# Designing a minibinder against a YybH family protein

The target is a YybH family protein from Pseudonocardiaceae.

Target sequence: MATFAVQRSGTAAPTDEWTREMTNQAIAPVTDPLTMTETYVRGSNAGDIDGVLSLYADGAISVWEPGNPVSDALHDEVVRAHLERNPDMKATVRESYVTGDTALLVVDWTIDIPAGGGQPAESHQGIGLDVLRKGEDGRWRYVIDNPFGEA

Starting binder sequence: MVLRVKMSFEELKKIFEKEGYTLKPRPSSPVPGISIYQASLPDDEGKSKKEIDIVDNPSNKKLSFIFPDEEDFEKIIEILKKEAKK

Folding the sequences together gives this model.
Amino acid sequence: MATFAVQRSGTAAPTDEWTREMTNQAIAPVTDPLTMTETYVRGSNAGDIDGVLSLYADGAISVWEPGNPVSDALHDEVVRAHLERNPDMKATVRESYVTGDTALLVVDWTIDIPAGGGQPAESHQGIGLDVLRKGEDGRWRYVIDNPFGEA
Amino acid sequence: MVLRVKMSFEELKKIFEKEGYTLKPRPSSPVPGISIYQASLPDDEGKSKKEIDIVDNPSNKKLSFIFPDEEDFEKIIEILKKEAKK
């Protein structure tokens, strides 16, 4: 029997219990772009889906496959699905280039995903090219999340 | 407009075949274990109407639907409500 919860723009409905097991962990706003990667890693490893999503600017894209960016609701749902697999991420900023309102980060990362739900364990690695922008509120956010930018 | 459903993709395929939807995979995604599909009706092919995006996470049997408009959203909700009564 299928069960489902409905979420509709402009008409609030409670989210179902499937998505809230880790919601009491919060990610602090990023005010120093050089701390973005470690902030992302903490949120991702904690399963803090809403916190991780808050690190993206409106209209941000993520590029999980070269040439095929995702944005808006599709981006959010892809990130949510990924984090629901309980990934264990490690990352190091190899290079950083910062202006007053724009940052480019070159990030070495690994992601280990445990087996579960009939799916095998996975290990992935890459070098990301991430672009951040400082918003009018002083917060830095991803505008391009490009984990396979060197692939 | 987003709809999240606890349902396997195989269950969805059976329902959508009966309702006349075509399901096509978006090109391979490097996101581990996450697949993206696009759903449309045959009469809408070749038109500028956006497709329904579906994110499939088989590890927890969840599907997320992203609808381009209210008409598609309401149609799919009614289809799924009908199936939930079975």

All structures and binding effects described here are computed, not measured.

## The edges of the interface

Problem: Trial 1 makes the changes N60Y and E74D to the starting binder, which is the first template, or best design so far. How does binding respond?

Solution: Computed binding goes down. The binder's loop residue Asn60 hydrogen-bonds to target Glu84. Tyrosine bonds to that residue's backbone instead and reaches Arg85 and Asn86, while binder Asp74 keeps the salt bridge to target Arg8. These contacts do not explain the drop.

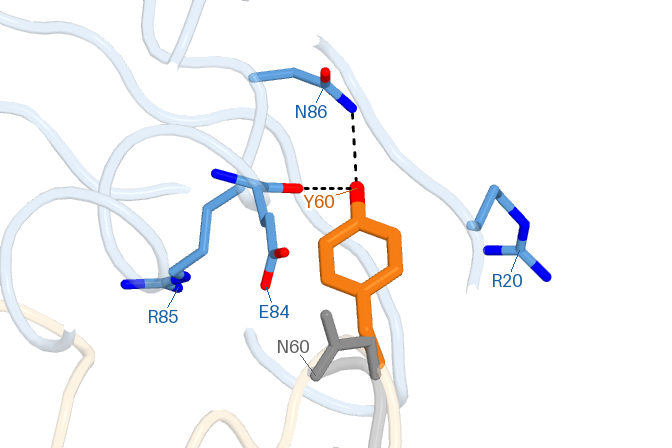
N60Y beside target Glu84, Arg85 and Asn86, with the old side chain gray, the new one orange and target residues blue. In every panel, a dashed line is a polar contact in that particular model; the text follows the consensus of the predictions, so the two can differ.

Problem: Trial 2 pairs E70Q with E74D in the binder's second helix. What follows?

Solution: Computed binding holds level, so the template stays. Both salt bridges to target Arg8 disappear, as does binder Phe73's contact with it. Exposed ion pairs compete with water, which may make these dispensable. The result also casts suspicion on N60Y in trial 1.

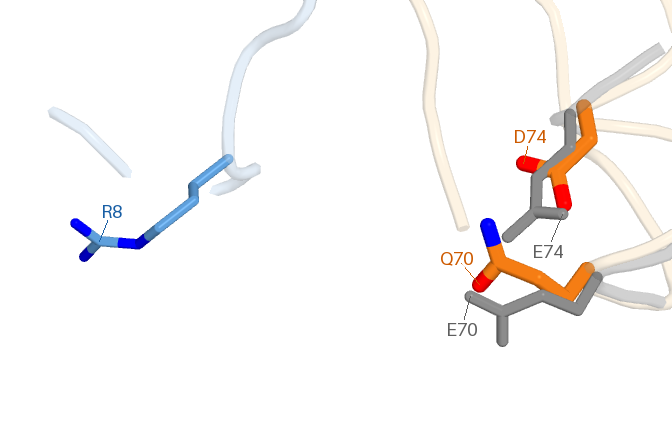
E70Q and E74D near target Arg8.

Problem: What happens when trial 3 introduces polar side chains through V2T, V31T and F73Q?

Solution: There is little change in computed binding, and none is kept. Binder Thr2 still meets target Glu77 and adds Met1. Thr31 retains target Trp64 but gives up Val78 and His82, and Gln73 leaves target Arg8. The lost contacts appear to matter little.

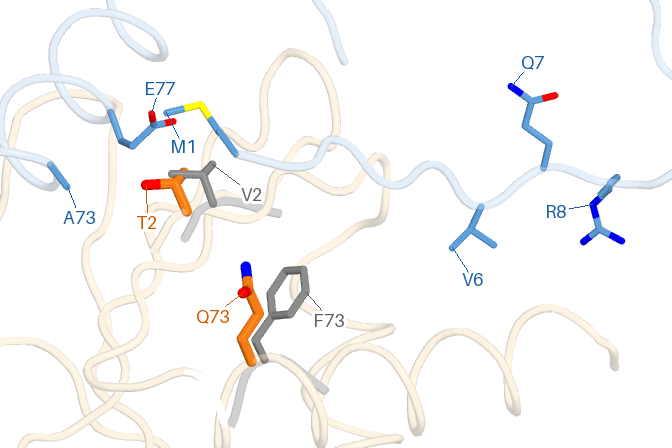
V2T and F73Q with target Met1, Arg8 and Glu77.

## The binder's sheet and loops

Problem: Trial 4 combines I34H, K62F and K81V. Which way does binding move?

Solution: Computed binding goes down sharply. Ile34, in the binder's third strand, rests against target Ala81 and Arg85, whereas the more polar histidine meets Trp64 instead. Phe62 loses the lysine's salt bridge to target Glu84 and its contact with Trp18. Either change could be costly, while binder position 81 stays off the interface.

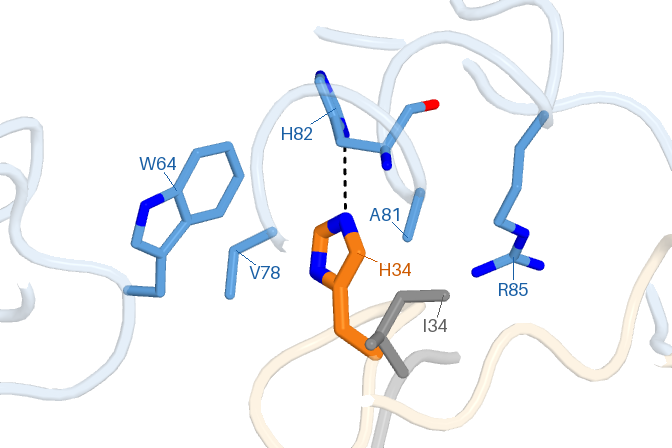
I34H among target Trp64, Ala81 and Arg85.

Problem: How does the binder fare with V55T and P58V in trial 5?

Solution: It goes down in computed binding. Val55, in the fourth strand, lies against Glu77 and Val78 of a target helix, which threonine only grazes. Val58 likewise loosens the proline's contact with target Gln119. Threonine resembles valine in shape, so its hydroxyl may be what suits this surface poorly.

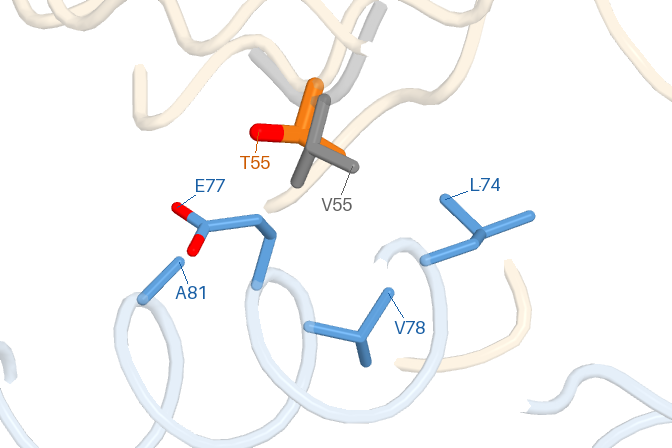
V55T facing target Leu74, Glu77 and Val78.

Problem: Trial 6 shrinks one loop residue and enlarges another, with V31G and S59F. What is the net effect?

Solution: Computed binding stays about the same, and so does the template. Binder Gly31 trades contacts with target Trp64, Val78 and His82 for a backbone hydrogen bond to His124. Phe59 keeps the serine's contact with target Arg85 and adds Glu84 and Gly116. The effects may cancel, or both may be small.

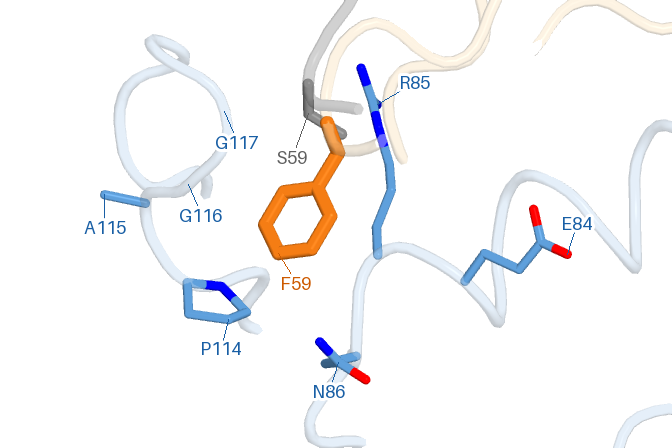
S59F next to target Glu84, Arg85 and Gly116.

Problem: What do P27L and I34F, in neighboring strands, do in trial 7?

Solution: Computed binding goes up, and the pair enters the template. Binder Leu27 settles against target Glu65 and Asn68, which proline only brushed, and neighboring Ser28 gains a backbone hydrogen bond to Glu65. Phe34 leaves target Arg85 and spans Trp64, Val78, Ala81 and His82. A nonpolar ring plausibly fills this patch better than isoleucine or histidine, though the two changes share the credit.

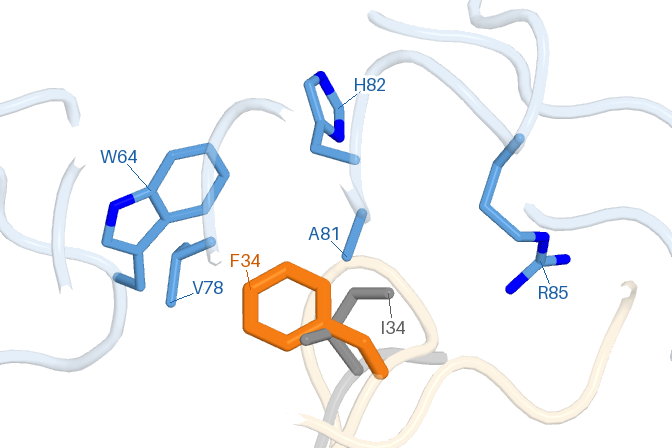
I34F with target Trp64, Val78, Ala81 and His82.

Problem: Trial 8 alters the fifth strand with K62N and I66P. How does it compare?

Solution: Down goes computed binding. Binder Asn62 offers target Glu84 a hydrogen bond in place of a salt bridge. Pro66 keeps the isoleucine's contacts with target Ala73 and Leu74 but loses Glu77. Proline lacks the backbone NH used in strand pairing, so it may also disturb the sheet.

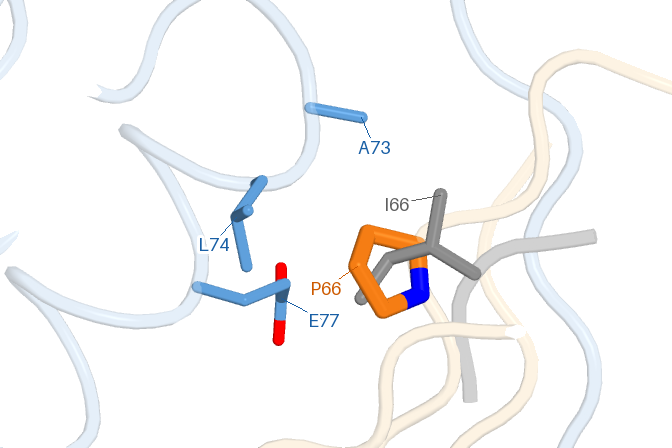
I66P opposite target Ala73, Leu74 and Glu77.

## Around the target's Trp64 and Trp109

Problem: Where do P32F and I77L take the design in trial 9?

Solution: They take computed binding up, and both are carried forward. Binder Pro32 touches target Trp64 and His82. Phenylalanine keeps these and extends to Trp109, Ile111, Pro147 and Phe148, while its backbone hydrogen-bonds to His82. Burying a ring in this largely nonpolar pocket is the likely benefit, since binder position 77 has no lasting target contact before or after.

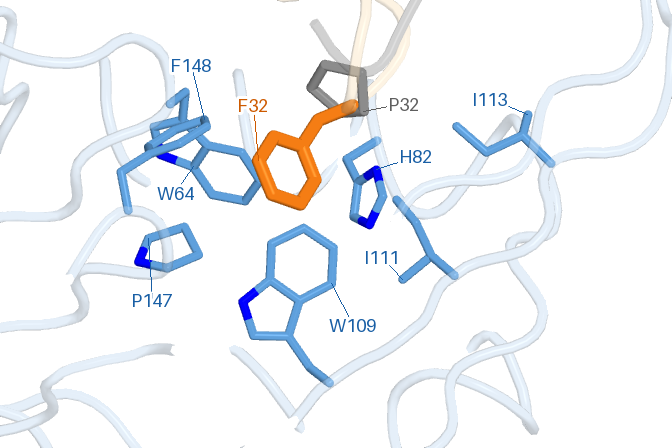
P32F among target Trp64, His82, Trp109, Ile111, Pro147 and Phe148.

Problem: Trial 10 applies L27K, F32A and S59T. What is the result?

Solution: Computed binding goes down a long way. Binder Ala32 still touches target Trp64 but cannot reach the rest of the pocket. Lys27 keeps Glu65 while losing Trp64 and Asn68, and Thr59 exchanges a backbone bond with target Gly117 for a hydrogen bond to Arg85. The emptied pocket is the leading suspect, though it is not tested alone.

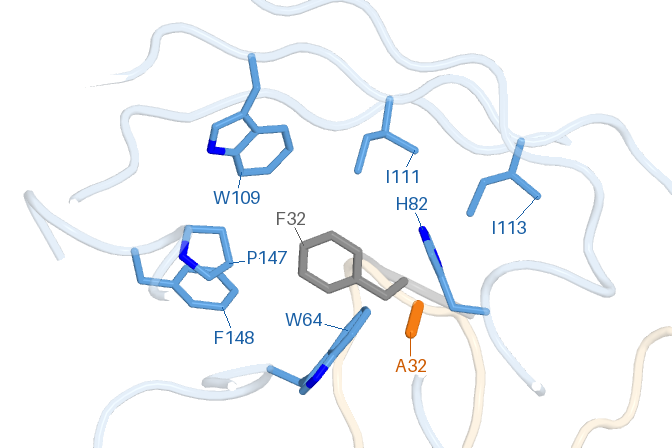
F32A with target Trp64, Trp109, Ile111 and Phe148.

Problem: What difference do R26K and V31Q make in trial 11?

Solution: Computed binding hardly moves, and neither is adopted. Binder Lys26, like the arginine, only skims the target near Asn68 and Leu74. Gln31 keeps target His124 and swaps Trp109 for Phe148. With threonine and glycine also tolerated, position 31 looks undemanding.

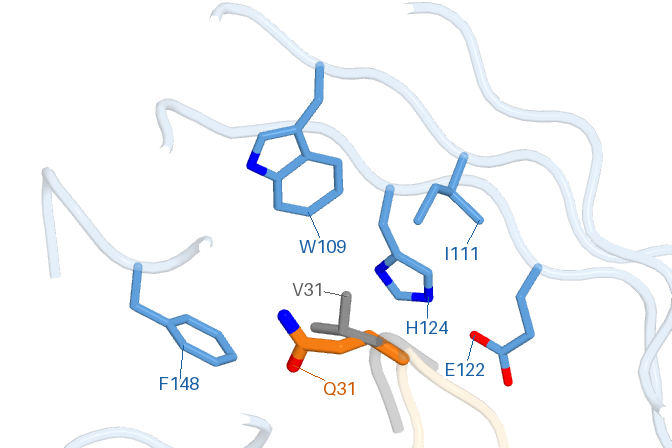
V31Q near target Trp109, His124 and Phe148.

## The target's Glu77 and Arg80

Problem: Trial 12 reverses a charge with R4E and adds K81M. What happens?

Solution: Computed binding goes down. Arg4, in the binder's first strand, forms a salt bridge with target Glu77 and lies along Arg80 despite their like charges. Glutamate pairs with Arg80 instead, but loses that close fit and now faces a like charge in Glu77. The exchange seems unfavorable, as binder position 81 again stays clear of the target.

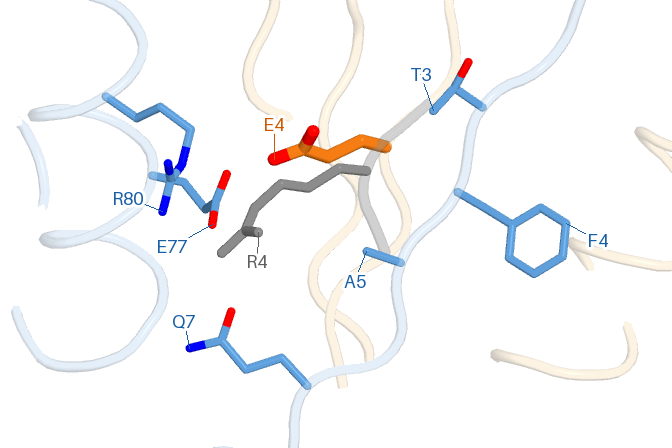
R4E between target Glu77 and Arg80.

Problem: Trial 13 tries R4K with S59T. How does binding respond?

Solution: Here computed binding goes down as well. Binder Lys4 preserves the Glu77 salt bridge and adds a backbone bond to target Ala5, yet no longer lies against Arg80. Both replacements lose that fit, suggesting that arginine's flat guanidinium group matters beyond its charge. Thr59, which again loses the bond to target Gly117, may share the blame.

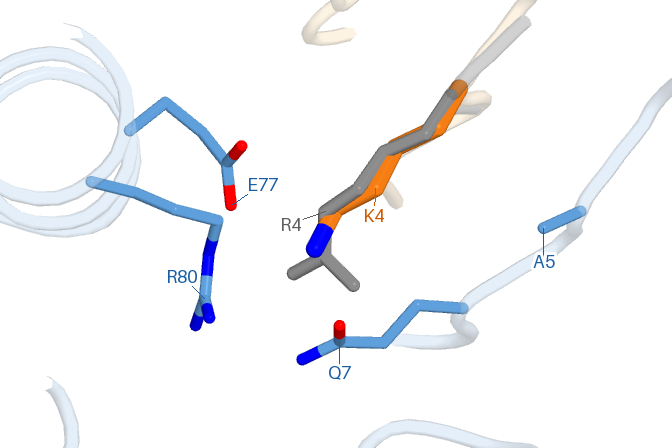
R4K with target Ala5, Glu77 and Arg80.

## The rim near the target's Asn68 and Arg85

Problem: What comes of R26K, N57A and D72I in trial 14?

Solution: Computed binding goes up, and all three join the template. Binder Lys26 remains marginal, Ala57 gives up the asparagine's hydrogen bond to the backbone of target Ala81, and position 72 stays away from the target. Elsewhere, binder Phe32 moves its backbone bond from target His82 to Arg85, and Asn60 bonds to the Glu84 backbone. The contacts offer no clear explanation for the gain.

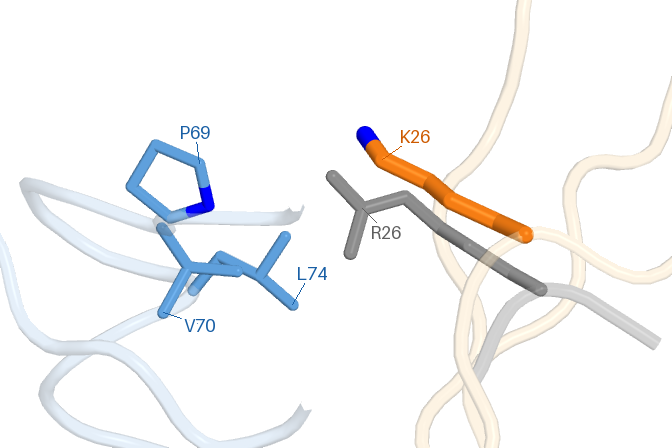
R26K near target Pro69, Val70 and Leu74.

Problem: Trial 15 introduces G33P and A84V. What is their effect?

Solution: They send computed binding steeply down. Binder Pro33 presses against target Arg85 and Ile113, where glycine has only a faint contact with Arg85, and Val84 reaches target Phe4. However, binder Phe32 loses both Trp109 and its backbone bond to Arg85. A rigid proline next door may pull the ring out of position.

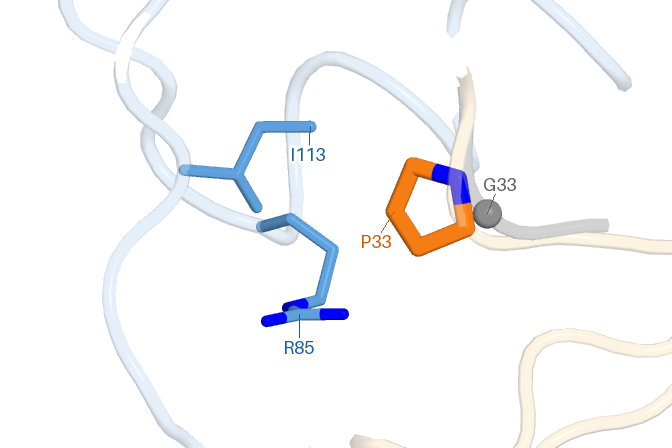
G33P beside target Arg85 and Ile113.

Problem: How do L27F, I36P and F73L fare in trial 16?

Solution: Computed binding goes down by a wide margin. Binder Phe27 gains target Val70 but loses the leucine's contact with Trp64. Ile36 covers target Leu74 and Val78, whereas proline just grazes Leu74 and may distort the third strand. Position 73 stays at the fringe of target Arg8, so the other changes are likelier causes.

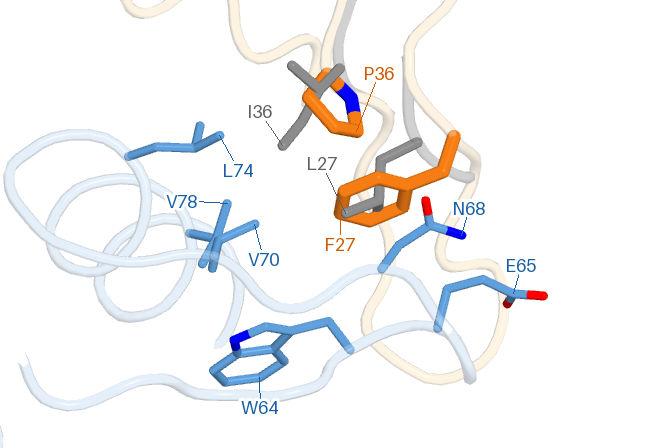
L27F and I36P with target Trp64, Val70, Leu74 and Val78.

Problem: Trial 17 combines L3F, E11G and G33D. Which way does it go?

Solution: Computed binding goes down, although binder Asp33 forms a salt bridge with target Arg85. As with Pro33, Phe32 loses Trp109 and its backbone bond to Arg85, hinting that glycine helps seat the ring. Binder Phe3 loses a faint contact with target Val6, and Gly11, away from the interface, could weaken the first helix.

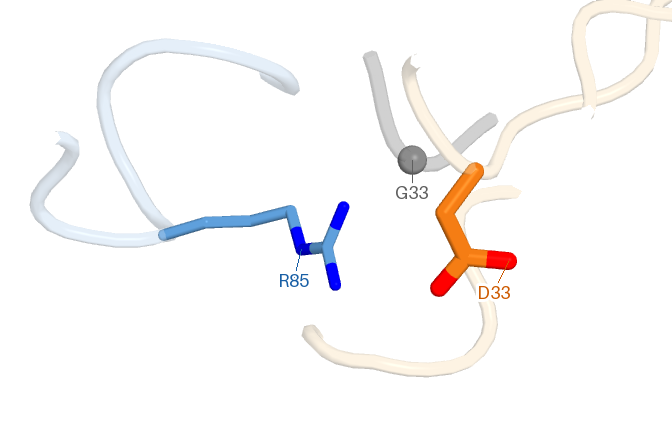
G33D next to target Arg85.

## What this target wants from a binder

The best design comes from trial 14 and carries R26K, P27L, P32F, I34F, N57A, D72I and I77L. Its computed binding is far above the start's, and its interface is predicted with confidence.

Final binder sequence: MVLRVKMSFEELKKIFEKEGYTLKPKLSSPVFGFSIYQASLPDDEGKSKKEIDIVDAPSNKKLSFIFPDEEIFEKILEILKKEAKK

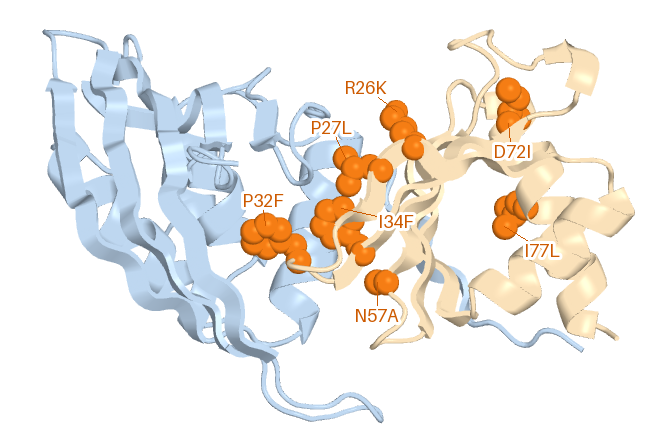
The final complex, with the target pale blue, the binder pale orange and side chains that differ from the start as orange spheres.

The predictions favor a nonpolar center, although every trial bundles changes, so individual roles are inferred. Binder Phe32 fills the pocket lined by target Trp64, His82, Trp109, Ile111, Pro147 and Phe148, with Phe34 and Leu27 also closing around Trp64. The binder's aliphatic Ile36, Val55 and Ile66 cover the target helix around Leu74 and Val78.

Along the same helix, the predictions favor binder Arg4 against target Glu77 and Arg80, and Lys62 paired with Glu84. Binder position 31 and the salt bridges to target Arg8 appear more forgiving.

They disfavor shrinking binder Phe32, replacing Gly33, putting polar side chains at 34 or 55, and placing proline at 36 or 66. An added contact at the rim appears to be a poor trade if it unseats the ring in the pocket.